# Single-residue changes in a minibinder against an AbiEi antitoxin C-terminal domain-containing protein

The target was a bacterial AbiEi antitoxin C-terminal domain-containing protein.

Target sequence: MNNKEKIRISNIEKTIIDCLTYPRYCGGITEIAKGIWIVKDKLDYKTLLNYVNRQNKNVVAKRLGYLLELLNIGDSNIILGLKKYVRDRYDLFDPTLSVKRIDRNSWRLIDNVGQKQIKNIIRF

Starting minibinder: SKIERLAQLAFKLIAKDGQFKGDLKEVYKKTDELLDLVKEIQDLEKEESIDKAIEVLEKYENTNFKDIDDYIKALDISIEKLEKIIKEAKQ

All structures and binding outcomes described here were computed predictions, and none was measured experimentally.

## Q42L

The first mutant placed leucine at Q42 in the binder's second helix, where glutamine hydrogen-bonded to the backbone of target K100 and I102 and lay against target R101. The change was predicted to be deleterious, and the starting design remained the parent.

L42 only grazed target I102. Binder I3 and E45 also lost their contacts with target R101, and binder K39 left target I102. A leucine side chain cannot form hydrogen bonds, and their loss probably loosened the surrounding interface.

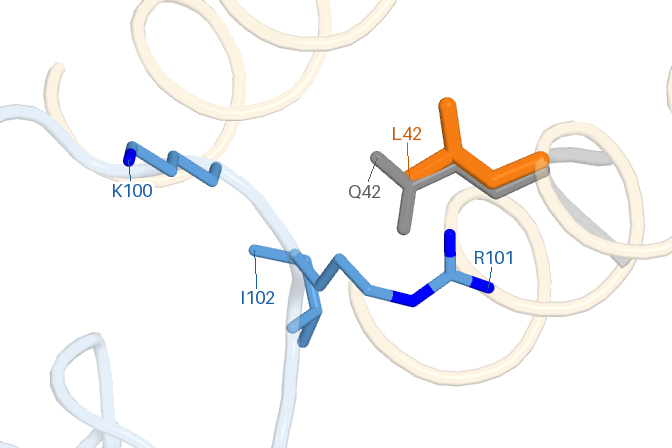
Q42L beside target K100, R101 and I102, with the old side chain in gray, the new one in orange and target residues in blue. Throughout, dashed lines are the polar contacts of just the one model drawn; only those that persist from model to model count as bonds in the text.

## E45L

Binder E45, a loop residue that formed a salt bridge with target R101, was changed to leucine. The mutant ranked far lower than the parent and was set aside.

It could not be placed reliably on the target, so its contacts were unknown. The likely cause was the removal of a negative charge paired with the arginine, a role that a hydrocarbon side chain cannot fill.

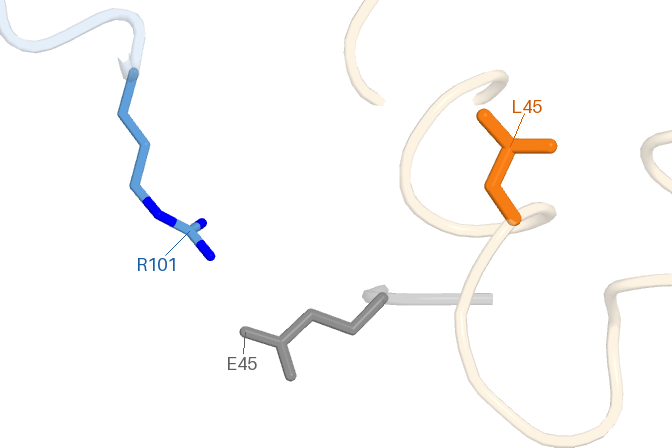
E45L superimposed on the parent's pose, with target R101.

## Q42K

Lysine was next substituted for binder Q42, the glutamine bonded to the backbone of target K100 and I102. This mutant was expected to be a weaker binder, and the parent was retained.

K42 made no lasting contact with the target. Binder D32 gained a hydrogen bond to target Y90, but binder I3, A7 and L35 lost their packing against target R101, V99 and I102, respectively. Polarity alone seemed insufficient: a glutamine amide both donates and accepts hydrogen bonds, whereas lysine's charged tip only donates them.

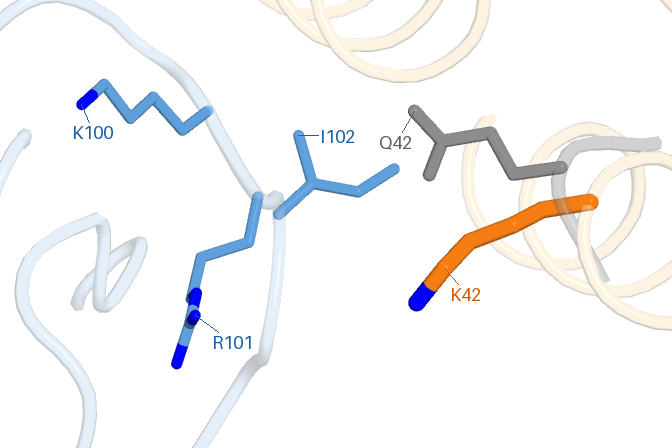
Q42K with target K100, R101 and I102.

## A7G

In the binder's first helix, A7 rested against target V99, R101 and I102. Changing it to glycine removed its methyl group. The result was a large predicted gain, and A7G became the parent.

G7 made only light contact with target V99, K100 and I102, while binder Q42 gained a backbone hydrogen bond with target R101. Glycine usually destabilizes a helix, but here the extra room may have let the target loop settle more favorably against Q42.

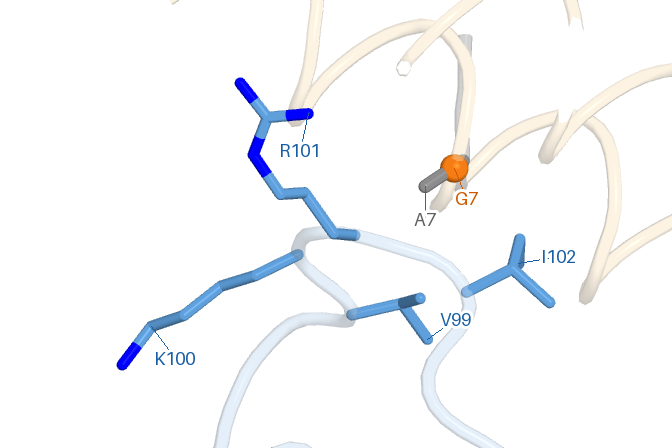
A7G with target V99, K100, R101 and I102.

## Q8E

Binder Q8, which brushed target S98 and V99 from the first helix, was replaced by glutamate. The change was predicted to be neutral relative to the A7G parent and was not carried forward.

E8 lay more fully against target V99 but formed no salt bridge. The two side chains are similar in size and shape, and the added charge apparently mattered little without a partner.

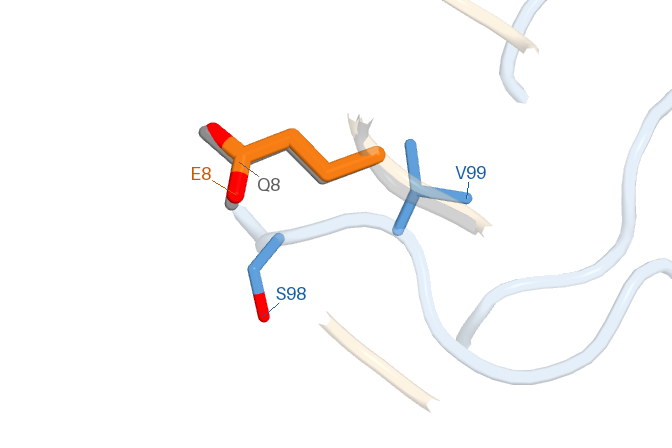
Q8E with target S98 and V99.

## F11D

The ring of binder F11, also in the first helix, sat against target L92, V99 and I110. With aspartate in its place, the design was expected to be a much weaker binder, so phenylalanine stayed.

No dependable bound arrangement emerged for this mutant. Aspartate is short and charged, and it presumably could neither cover this hydrophobic patch nor repay the cost of shedding water beside it.

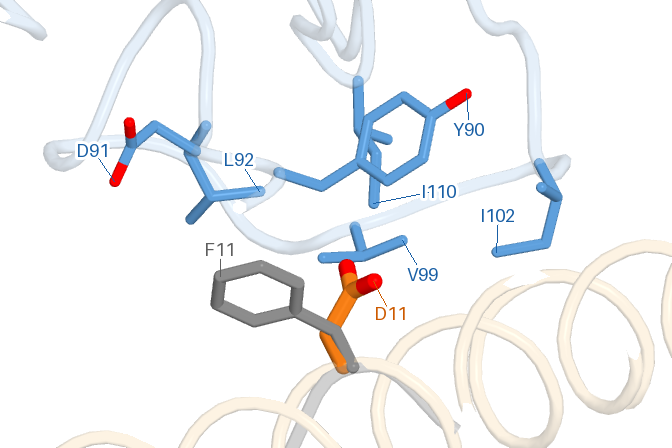
F11D superimposed on the parent's pose, with target Y90, D91, L92, V99, I102 and I110.

## E45Y

Tyrosine was introduced at binder E45, the loop glutamate paired with target R101. The change was predicted to be strongly deleterious and was discarded.

The mutant's position on the target was too uncertain for contacts to be assigned. Tyrosine can hydrogen-bond and can stack against arginine, yet, like leucine, it did not substitute for glutamate. Together, the two mutants suggested that this position needed its negative charge.

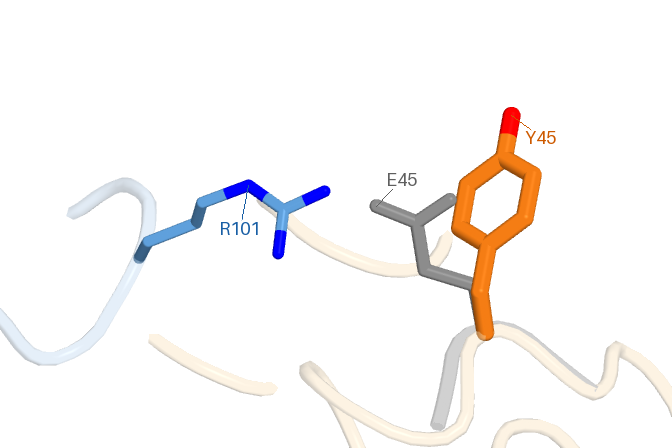
E45Y overlaid on the parent's pose, with target R101.

## E4L

Near the start of the first helix, binder E4 lay alongside target K100 and was changed to leucine. The modelled interaction became much weaker, and the parent was kept.

L4 still lay against target K100, so the contacts did not explain the loss. Glutamate may have offered a general electrostatic attraction to this lysine- and arginine-rich loop, even without a defined salt bridge.

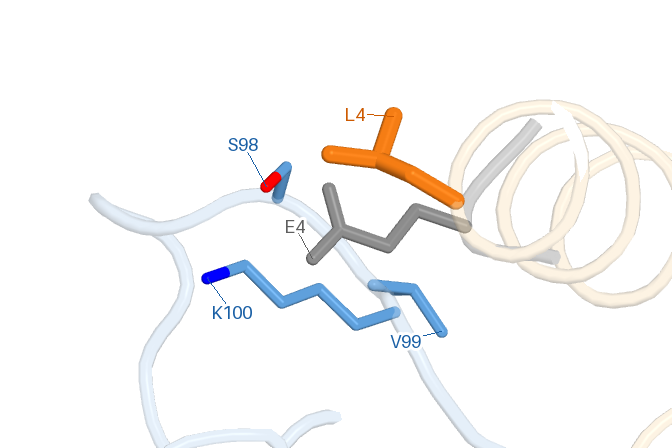
E4L with target S98, V99 and K100.

## L35F

Binder L35, in the second helix, nestled against target Y90, I102 and R104. Exchanging it for the larger phenylalanine produced a large predicted loss, and the change was not adopted.

F35 kept those neighbors and also reached target I110, so no missing contact accounted for the result. One possibility was that the rigid ring fitted the space less well than leucine, despite touching more of the target.

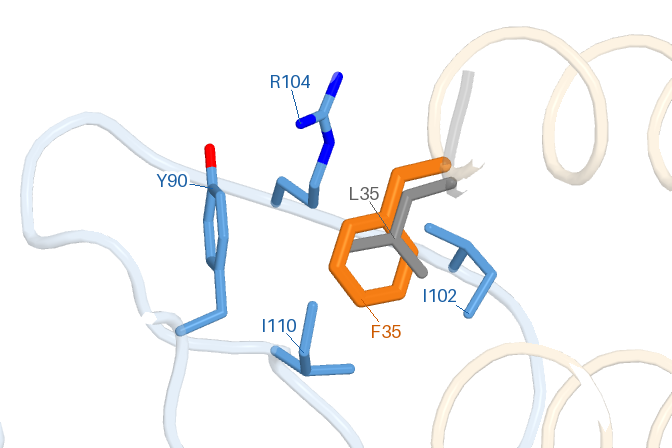
L35F with target Y90, I102, R104 and I110.

## D17W

Tryptophan replaced binder D17, which formed a salt bridge from the first helix to target R89. The mutant ranked much lower, leaving A7G as the parent.

W17 leaned against target R89, but the salt bridge was gone. Contact between an aromatic ring and the arginine appeared to be a poor exchange for a pair of opposite charges.

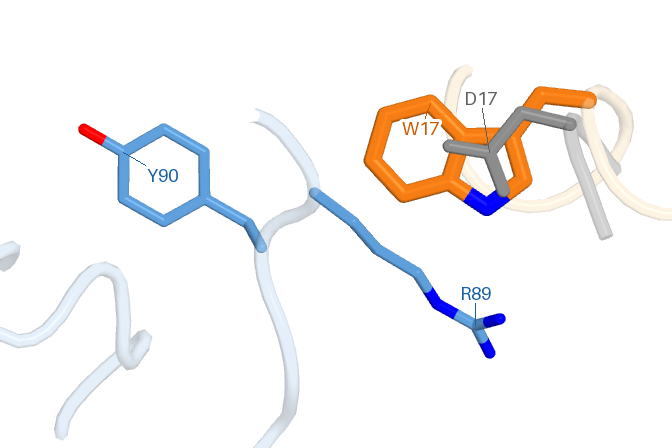
D17W with target R89 and Y90.

## Q42S

In the A7G parent, binder Q42 made backbone hydrogen bonds with target K100, R101 and I102 and also rested on R101. Shortening it to serine was predicted to be strongly deleterious, and glutamine was retained.

S42 had no consistent target contact. Binder D43 and E45 lost their salt bridges to target R101, and binder I3 lost its packing there, although binder D32 gained a backbone hydrogen bond with target R104. Serine was probably too short to span the gap. Taken with leucine and lysine, it implied a need for both the reach and the amide of glutamine.

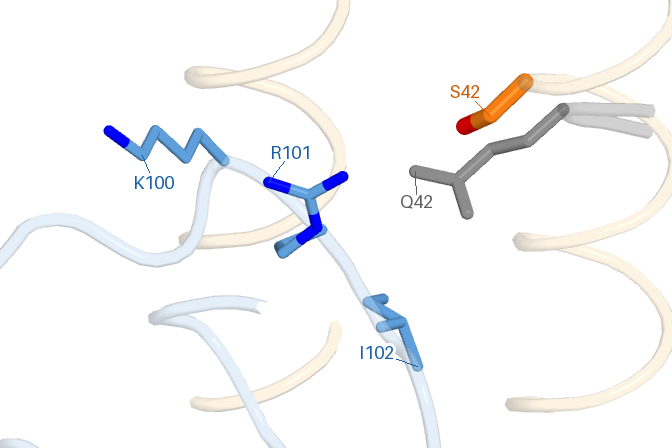
Q42S with target K100, R101 and I102.

## G18K

Binder G18, a first-helix residue in slight contact with target R89, was changed to lysine. The mutant was expected to be a stronger binder, and A7G/G18K became the parent.

K18 placed a positive charge near the likewise positive target R89, which did not explain the gain. Lysine favors helices much more than glycine does, so it may have steadied the segment carrying binder D17 enough to outweigh any repulsion.

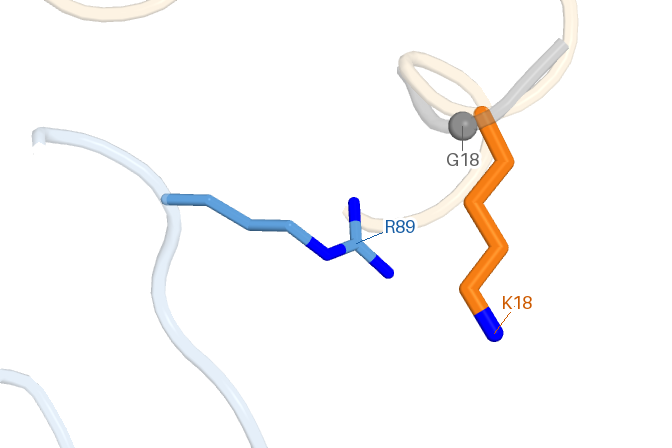
G18K with target R89.

## D17Q

Binder D17, still salt-bridged to target R89 in the new parent, was replaced by glutamine. The modelled interaction weakened greatly, and the change was dropped.

Q17 only skimmed target R89. Since neither a polar amide nor the earlier aromatic ring could stand in for aspartate, the negative charge was probably the important feature.

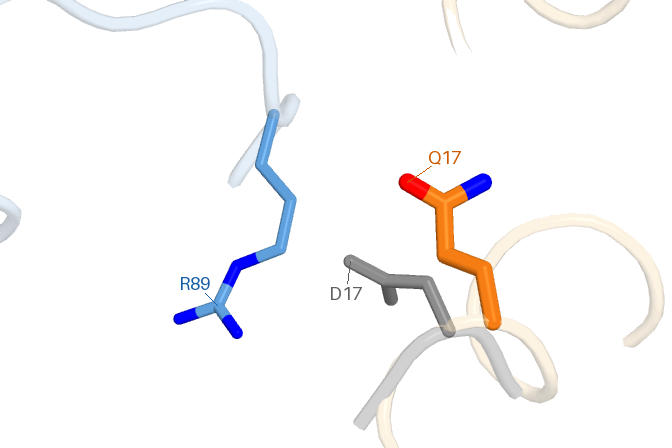
D17Q with target R89.

## A15Q

Glutamine was placed at binder A15, a first-helix residue that made marginal contact with target R89. This mutant ranked lower than A7G/G18K and was not kept.

Q15 found no stable partner on the target, and binder K18 no longer lay near target R89. Separating like charges would ordinarily help, so the contacts offered no clear explanation. The larger side chain may have shifted how this part of the helix sat.

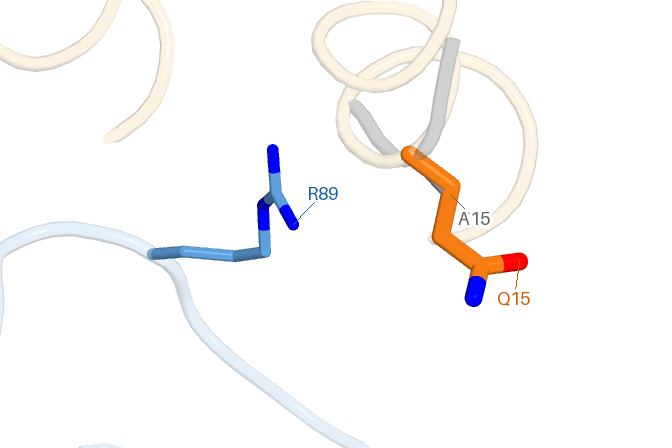
A15Q with target R89.

## I3E

Binder I3, which rested on target R101 at the start of the first helix, was changed to glutamate. The outcome was a predicted loss, and the parent stood.

E3 kept the packing and added a salt bridge to target R101. However, binder E45 lost its own bridge to that arginine, and the positive charge of binder K39 came close to it. The new carboxylate seemed to compete with an existing partner instead of reinforcing it.

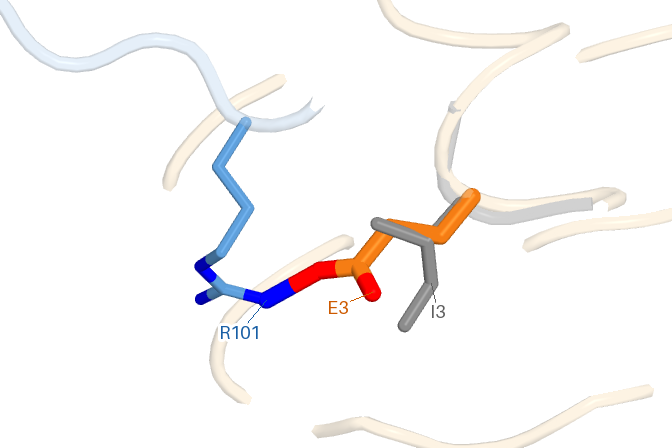
I3E with target R101.

## A15P

Proline was substituted for binder A15, the alanine lightly touching target R89. The change was predicted to be deleterious and was not carried forward.

P15 made no persistent target contact. Binder E4 gained a hydrogen bond to target S98, and binder A10 and I14 met target I102 and Y90, respectively. Meanwhile, binder K18 parted from target R89, binder K39 left target I102, and binder Q42 lost its backbone hydrogen bond with target R101. Proline interrupts helical hydrogen bonding, and these scattered shifts suggested a less favorable seating of the first helix.

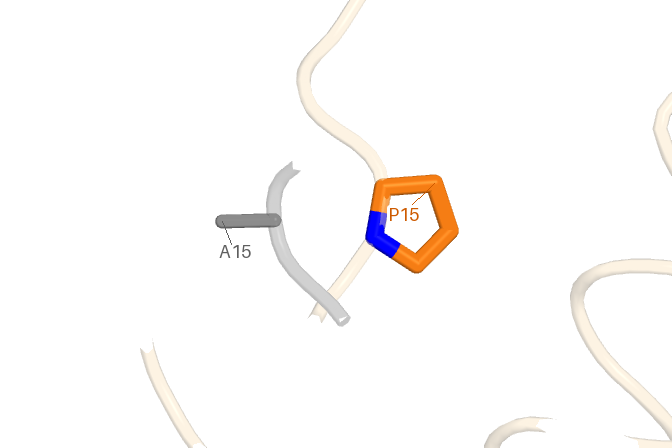
A15P, with the parent binder overlaid on the mutant's pose and no target residue near enough to be drawn.

## A7G/G18K and the preferences of the target

The best design overall was A7G/G18K, which ranked far higher than the starting design and had a confidently predicted interface.

Final sequence: SKIERLGQLAFKLIAKDKQFKGDLKEVYKKTDELLDLVKEIQDLEKEESIDKAIEVLEKYENTNFKDIDDYIKALDISIEKLEKIIKEAKQ

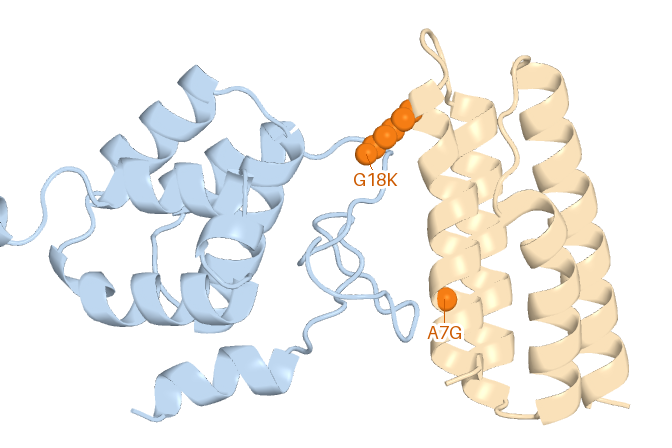
The whole final complex, with the target in pale blue, the binder in pale orange and the side chains that differ from the start as orange spheres.

The predictions favored a binder that met the target's basic loops with well-placed acidic side chains. Binder D17 paired with target R89 and binder E45 with target R101, and every uncharged replacement tried at either position brought a large predicted loss. Glutamate was also preferred to leucine at binder position 4, beside target K100. Binder D32, D36, K39 and D43 formed salt bridges with target R108, R104, D103 and R101, respectively, and binder Y28 lay against target D88 and R89, but these positions were not tested.

Shape appeared to matter alongside charge. In the binder, the predictions favored glutamine at 42 to bond with the target backbone, phenylalanine at 11 to cover the hydrophobic patch, and leucine over phenylalanine at 35. They also favored glycine at 7, alanine at 15 and lysine over glycine at 18, while position 8 accepted glutamine or glutamate. They argued against putting a charge on the hydrophobic patch, introducing proline at binder position 15, or adding a rival acid at binder position 3, where a new salt bridge came at the expense of an established one.